Scientist: How does a small protein grip a surface that mixes open backbone edges, greasy side chains and scattered charges? The target is the ricin B-type lectin domain of hemolysin 4 from Aeromonas salmonicida: RPVNLQLGGFDNRCLSAGAEHGLSAVTCDETSAAQSFIYDQYGRYVSALDTRRCLDGNNLGQLQSCRLSLGQRWEWKADSDALSNLSAHQLL

The starting minibinder has 68 residues: RRLRLRPVDLEGRRAYVSSQSPISSEDDNLAFVLVARRNARGERENLAYLYDERTGRLYPLRPRPRRQ

Co-folded model of the target and the binder:
Amino acid sequence: RPVNLQLGGFDNRCLSAGAEHGLSAVTCDETSAAQSFIYDQYGRYVSALDTRRCLDGNNLGQLQSCRLSLGQRWEWKADSDALSNLSAHQLL
Amino acid sequence: RRLRLRPVDLEGRRAYVSSQSPISSEDDNLAFVLVARRNARGERENLAYLYDERTGRLYPLRPRPRRQ
Repeated sequence: RPVNLQLGGFDNRCLSAGAEHGLSAVTCDETSAAQSFIYDQYGRYVSALDTRRCLDGNNLGQLQSCRLSLGQRWEWKADSDALSNLSAHQLL
Repeated sequence: RRLRLRPVDLEGRRAYVSSQSPISSEDDNLAFVLVARRNARGERENLAYLYDERTGRLYPLRPRPRRQ
């Protein structure tokens, strides 16, 4: 179930992670693997370009090696109209 | 660990950036942020946005199915 991560309220912009795994916001492209993410059974957004790399709330500028951590676990929160990163549940 | 959280306006209410990183964009200065707040049920949320520091605008990330 691959998805794009599209910016709401910003016309035609999507999150992209290229071969160097740095994150960028670029024009949406349905054919780009760098803009394709797989939401897996553990709640992670896995890069379709490099399936060993995951979106990580503790390192927002670059995809990180996938691991089972709350910082790599995400939930869509319809009431908030936003993705929630579950690292906040560990509370400082 | 106590962190000082920077306030931002989220839909007319005060919320706090709990994490931030600049990212590349084609024509603007966006940062990827997590914004901490409590929802209507009192639950803590750590919400993801792209943030334009020049305008104060927050853009949520919405998963959209890819199709032909």

Colleague: Every structure and outcome here is computed, and none has been confirmed by experiment. I mark the target's residues as such; all others are the binder's.

Scientist: Take leucine in place of Ile23, asparagine in place of Phe32, glutamate in place of Leu34 and arginine in place of Pro65. Beneficial, detrimental or neutral?

Colleague: Strongly detrimental, by prediction. Position 32 loses target Leu23 and Leu55, and position 34 loses target Leu60 and Trp74. Both gain hydrogen bonds, which probably cannot repay the lost hydrophobic packing. The start remains the current lead.

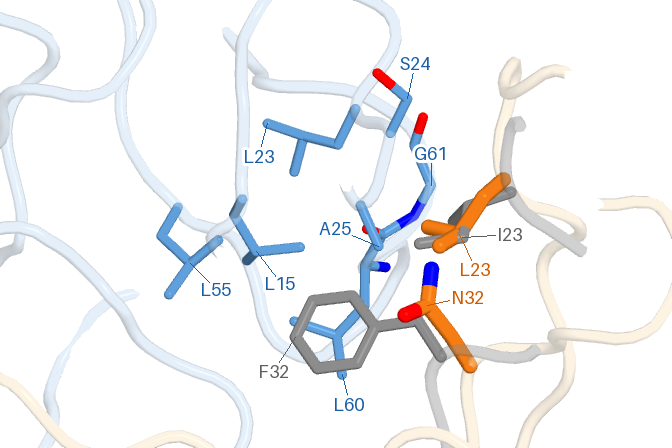
Leucine in place of Ile23 and asparagine in place of Phe32 near target Leu23 and Leu60, with old side chains gray, new ones orange and target residues blue. Each close-up shows one of several predicted models, with close polar atoms joined by dashes; the description keeps to bonds found in a majority of the models.

Scientist: Which way does affinity shift with valine in place of Phe32 and threonine in place of Pro63?

Colleague: Downward, in the prediction. Val32 keeps target Leu60 but seems too short for target Leu23 and Leu55. Thr63 picks up target Tyr45 while losing target Leu5 and Trp76.

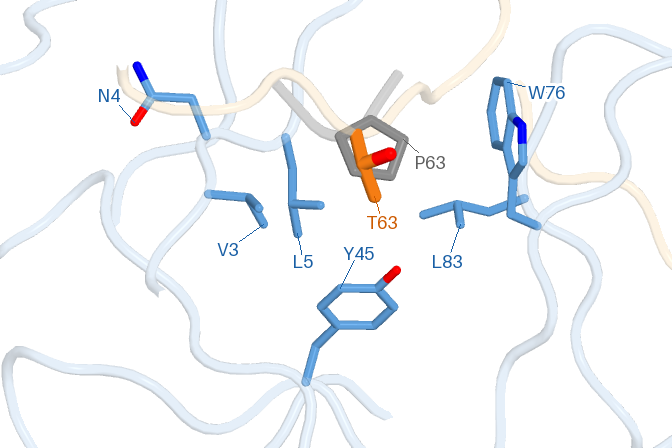
Threonine in place of Pro63, near target Val3, Tyr45 and Trp76.

Scientist: Tell me what proline in place of both Ser24 and Glu26, valine in place of Glu45 and glutamine in place of Arg62 do to affinity.

Colleague: They raise predicted affinity, making this variant the current lead. Gln62 trades a salt bridge with target Asp81 for a hydrogen bond to its backbone. Position 26 loses its salt bridge to target Arg13, but Ser25 now bonds there. The prolines may steady that loop, though no mutation is isolated.

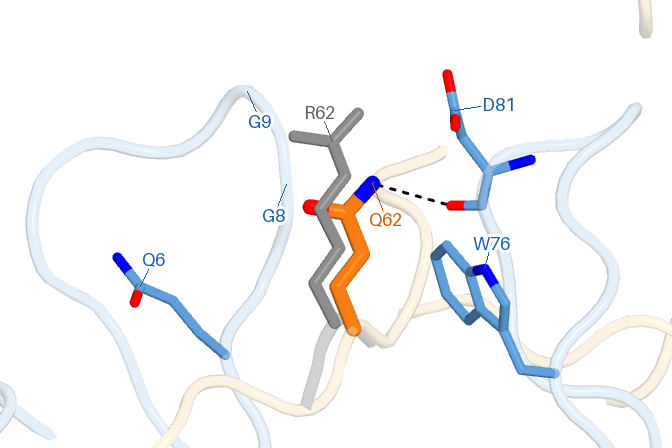
Glutamine in place of Arg62, near target Trp76 and Asp81.

Scientist: How would you label valine in place of Asp28, alanine in place of Asn46 and phenylalanine in place of Leu50?

Colleague: Beneficial, as modelled, and all three carry forward. Phe50 keeps target Leu7 and reaches target Leu15, plausibly filling hydrophobic space. Val28 stays against target Phe10 without the old salt bridge to target Arg13, and Ala46 preserves the backbone pairing with target Asn85.

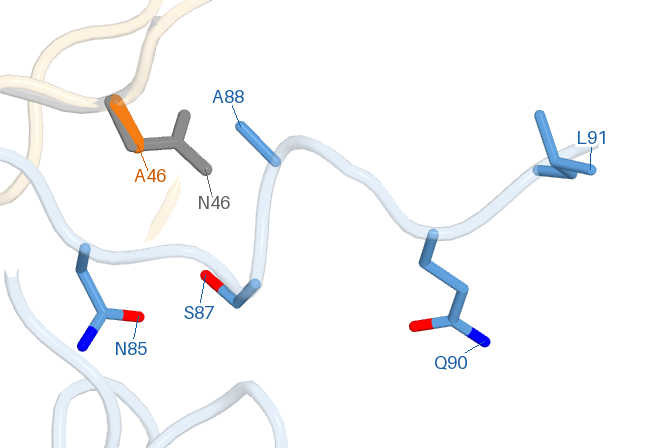
Alanine in place of Asn46, near target Asn85 and Ala88.

Scientist: Where does affinity go with phenylalanine in place of Leu10 and methionine in place of Arg37?

Colleague: Upward, by prediction, so this becomes the current lead. Neither position holds the target steadily, before or after. Elsewhere, salt bridges form from Arg41 to target Asp79 and from Glu43 to target Lys77, so the effect may be indirect.

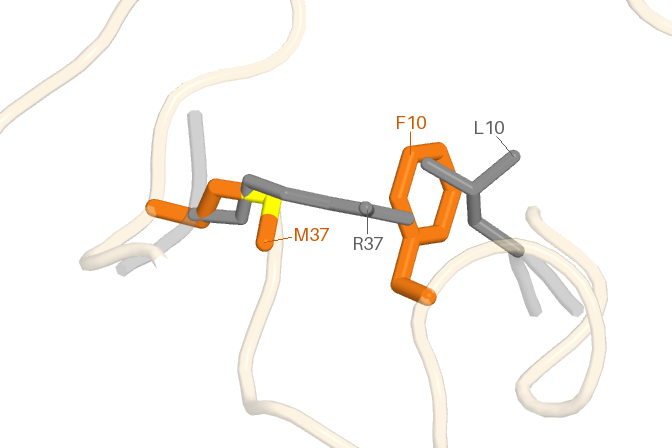
Methionine in place of Arg37 and phenylalanine in place of Leu10, with no target residue near enough to draw.

Scientist: What do proline in place of Ala40, tyrosine in place of Phe50 and arginine in place of Gln62 do?

Colleague: They lower predicted affinity sharply, and the current lead stays. Arg62 swaps the bond to target Asp81's backbone for the salt bridge again. Tyr50 keeps the same partners, though its hydroxyl may sit poorly among leucines. Pro40 has no lasting contact.

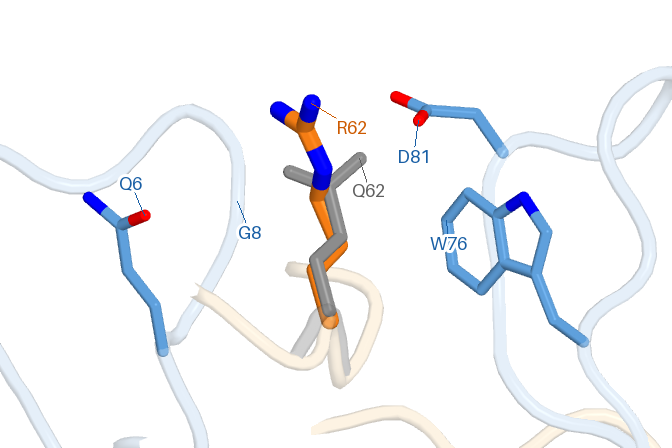
Arginine in place of Gln62, near target Trp76 and Asp81.

Scientist: Choose a label for asparagine in place of Pro24, tyrosine in place of Phe32 and histidine in place of Arg66.

Colleague: Detrimental, as computed. Tyr32 bonds to the backbone of target Gly57 but leaves target Leu15 and Leu23. The shorter His66 loses target Ser32 and Ser36, while Asn24 keeps proline's contacts.

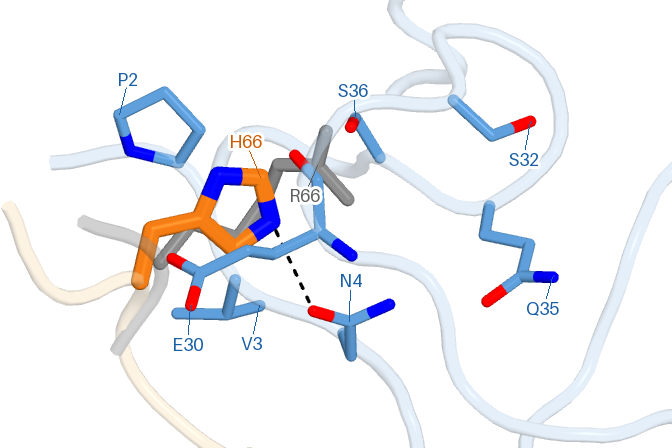
Histidine in place of Arg66, near target Asn4, Glu30 and Ser36.

Scientist: Predict the direction for valine in place of both Ser19 and Ser25, phenylalanine in place of Pro26 and leucine in place of Pro63.

Colleague: Modelled affinity drops steeply. Val25 adds packing, but the serines' hydrogen bonds to target Gly57, Arg13 and Ala25 vanish. Leu63 loses target Val3 and Leu83, suggesting that proline's compact ring fits better.

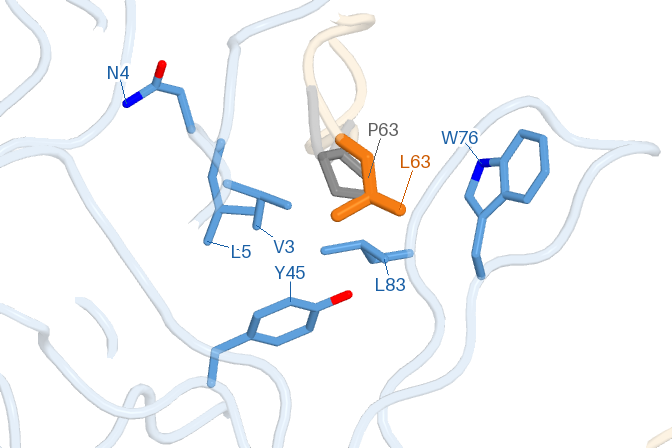
Leucine in place of Pro63, near target Val3, Trp76 and Leu83.

Scientist: What happens to affinity with isoleucine in place of Gln20, valine in place of Tyr59 and lysine in place of Arg67?

Colleague: It is expected to fall. Tyr59 lies along the target from Leu7 through Phe10, whereas valine reaches only the last of these. That is the likeliest cost, since the other two positions keep their contacts.

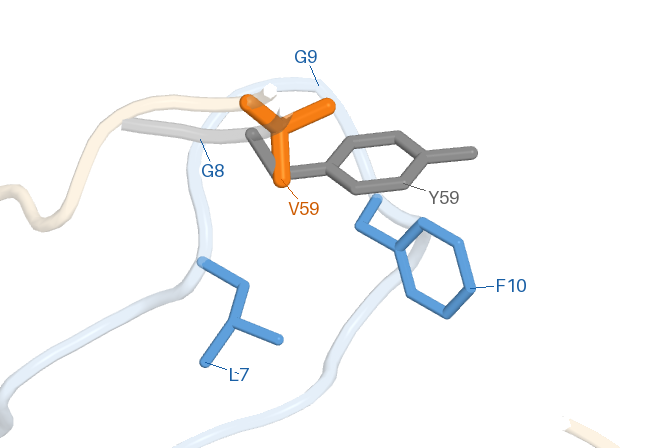
Valine in place of Tyr59, near target Leu7 through Phe10.

Scientist: Is tryptophan in place of Ser21, with serine in place of Leu34, beneficial, detrimental or neutral?

Colleague: Predicted to be highly detrimental. Trp21 adds contact with target Asn59 and Gly61, but Ser34 lets go of target Gly57, Trp74 and Asn85. A small polar side chain probably leaves that patch uncovered.

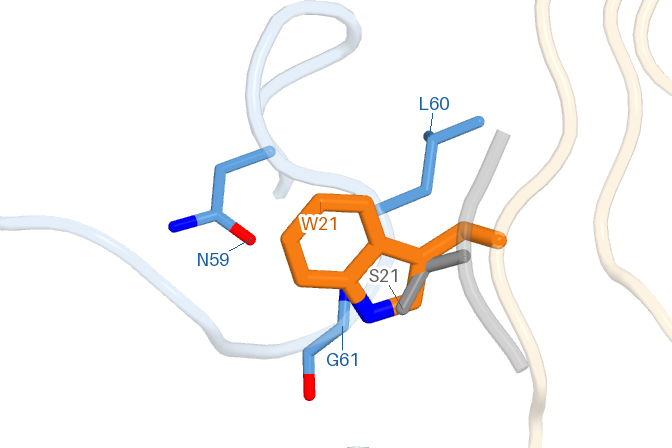
Tryptophan in place of Ser21, near target Asn59, Leu60 and Gly61.

Scientist: Which direction for phenylalanine in place of Gln20, isoleucine in place of Arg44 and asparagine in place of Gln62?

Colleague: Downward, as computed. Asn62, one carbon shorter than glutamine, loses target Trp76 and Asp81. Ile44 cannot make arginine's hydrogen bond to the backbone of target Leu91, and position 20 still only grazes target Leu60.

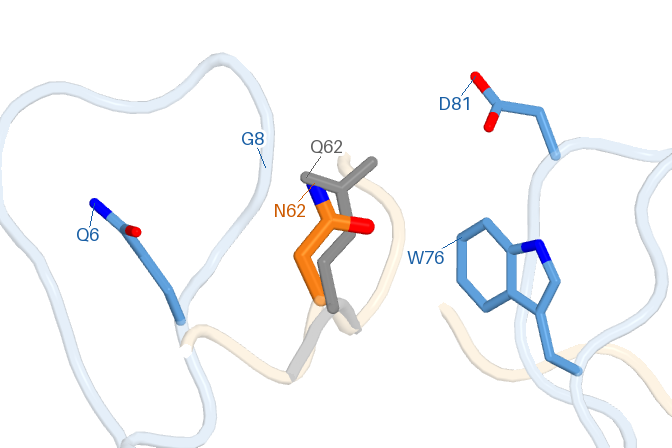
Asparagine in place of Gln62, near target Trp76 and Asp81.

Scientist: Tell me the effect of arginine in place of Ser19, alanine in place of both Ser25 and Tyr49, and proline in place of Arg44.

Colleague: They greatly lower predicted affinity. Position 19 loses its hydrogen bond to target Gly57, position 25 those to target Arg13 and Ala25, and position 44 that to target Leu91. Proline may also distort its strand. Tyr49 has little contact to lose.

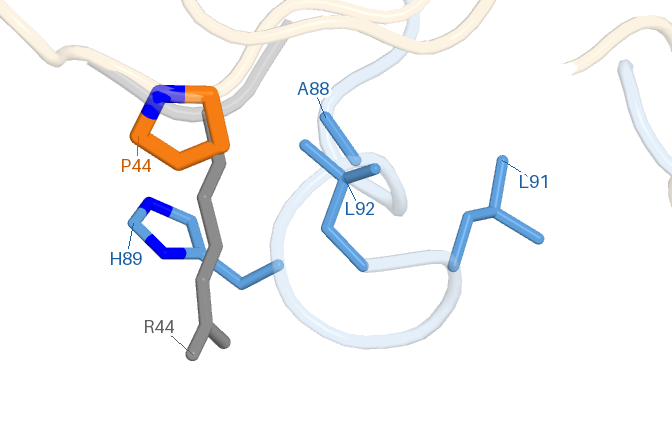
Proline in place of Arg44, near target Ala88, His89 and Leu91.

Scientist: Which label fits phenylalanine in place of Ser21, proline in place of Asn29, leucine in place of Phe50 and arginine in place of Gln62?

Colleague: Detrimental, by prediction. Leu50 falls short of target Leu15, and Arg62 again gives up the bond to target Asp81's backbone. Phe21's wider contact around target Leu60 apparently does not compensate. Position 29 stays off the interface.

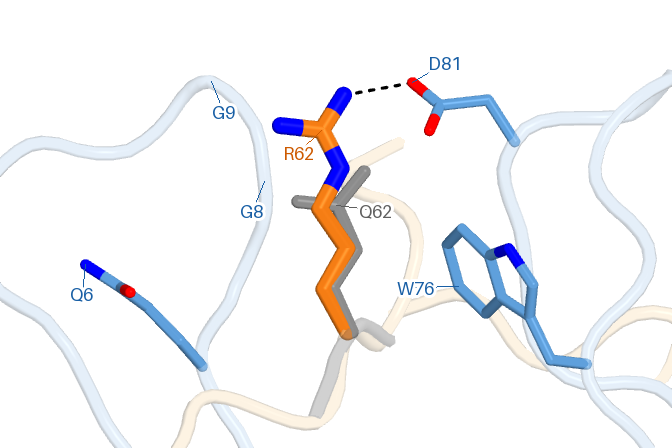
Arginine in place of Gln62, near target Gly8, Trp76 and Asp81.

Scientist: Does affinity move up or down with alanine in place of Leu30 and valine in place of Leu47?

Colleague: Down, as modelled. Val47 keeps target Ser80 but loses target Lys77 and Ser84, and Ala30 gives up a faint contact. Phe50 also shifts off target Leu15, so trimming these leucines may disturb nearby packing.

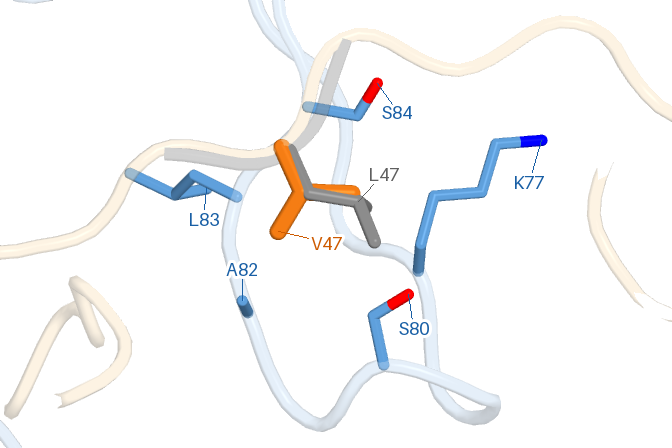
Valine in place of Leu47, near target Lys77, Ser80 and Ser84.

Scientist: What do valine in place of Ser18, glutamate in place of Ser19 and arginine in place of both Ala46 and Gln62 do?

Colleague: They lower expected affinity. Glu19 and Arg46 reach target Gln90, but hydrogen bonds to target Gly57 and Ser84 disappear, and Val18 leaves target Leu91. Arg62 repeats its trade at target Asp81. The new contacts seem not to cover the losses.

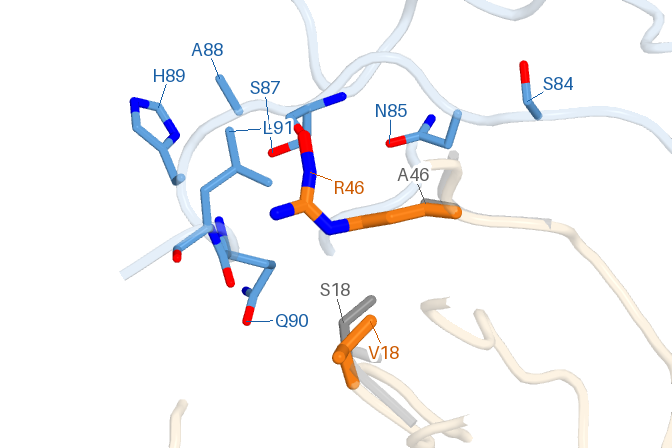
Arginine in place of Ala46 and valine in place of Ser18, near target Ser84, Gln90 and Leu91.

Scientist: And your label for threonine in place of Ser21 with tryptophan in place of Tyr59?

Colleague: Detrimental, in the prediction. Thr21 still meets target Leu60, and Trp59 covers the same stretch as tyrosine. Ser19 loses its bond to target Gly57 while packing grows elsewhere, so the contacts offer no clear explanation.

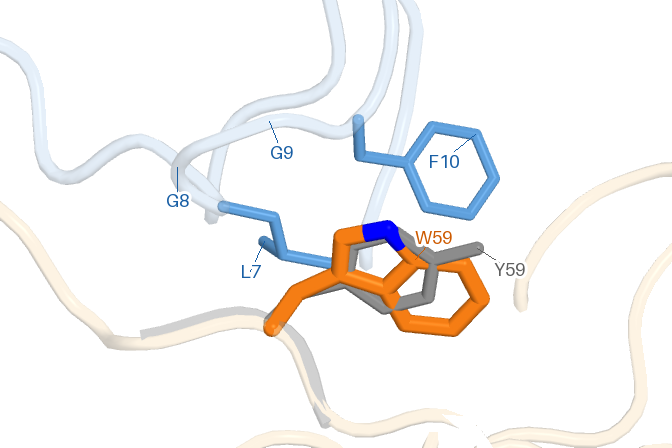
Tryptophan in place of Tyr59, near target Leu7 through Phe10.

Scientist: Which way with methionine in place of Gln20, glutamine in place of Leu34 and serine in place of Arg66?

Colleague: Computed affinity drops. Gln34 gains a hydrogen bond but loses target Trp74, as glutamate and serine do there. Ser66 keeps its backbone pairing with target Pro2 yet no longer reaches target Asn4, Ser32 or Ser36. Position 20 remains peripheral.

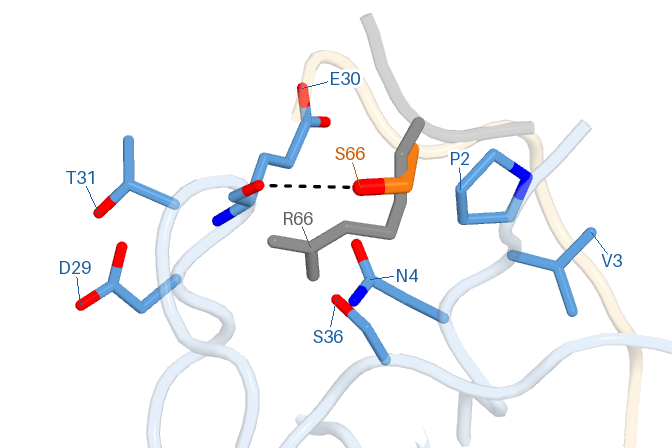
Serine in place of Arg66, near target Pro2, Asn4 and Ser36.

Scientist: Tell me what tyrosine in place of Glu43, tryptophan in place of Arg44 and glutamine in place of Ala46 do.

Colleague: They lower predicted affinity. The salt bridges to target Lys77 and Asp79 both go, along with hydrogen bonds to target Leu91 and Ser84. Trp44's packing against target Leu91 and Leu92 and Gln46's bond to target Ser87 appear insufficient to make up for them.

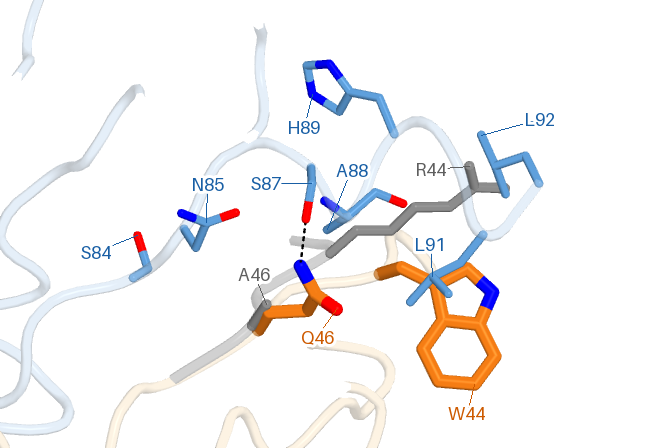
Glutamine in place of Ala46 and tryptophan in place of Arg44, near target Ser87, Leu91 and Leu92.

Scientist: Which variant is best overall?

Colleague: The one that adds Phe10 and Met37 to the earlier Pro24, Pro26, Val45, Gln62, Val28, Ala46 and Phe50. It is predicted to bind far better than the start, with a confidently modelled interface: RRLRLRPVDFEGRRAYVSSQSPIPSPDVNLAFVLVAMRNARGERVALAYFYDERTGRLYPLQPRPRRQ

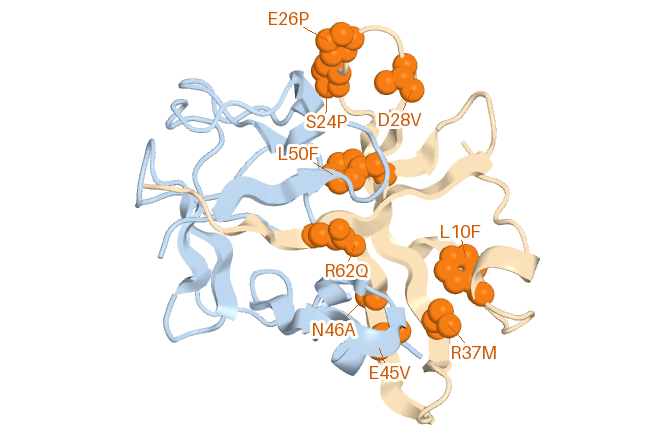
The whole final complex, with the target pale blue, the binder pale orange and side chains that differ from the start as orange spheres.

Scientist: So what does this target want from a binder?

Colleague: The mutations come in groups, so each preference is an inference. The predictions favor backbone pairing through binder positions 24, 46, 48, 60 to 62, 64 and 66, backed by fitted hydrophobic side chains. Phe32 and Phe50 meet the target's leucines, Leu34 covers target Trp74, Tyr59 lies along target Leu7 through Phe10, and Pro63 nestles by target Val3 and Trp76.

They also favor polar groups of suitable reach: small serines at 19 and 25, glutamine at 62 for the backbone of target Asp81, long arginines at 44 and 66, and complementary charges facing target Lys77 and Asp79. They disfavor polar side chains at 32 and 34, shorter ones at 47, 59 and 66, extra bulk at 21 and 46, and arginine at 62 despite its salt bridge.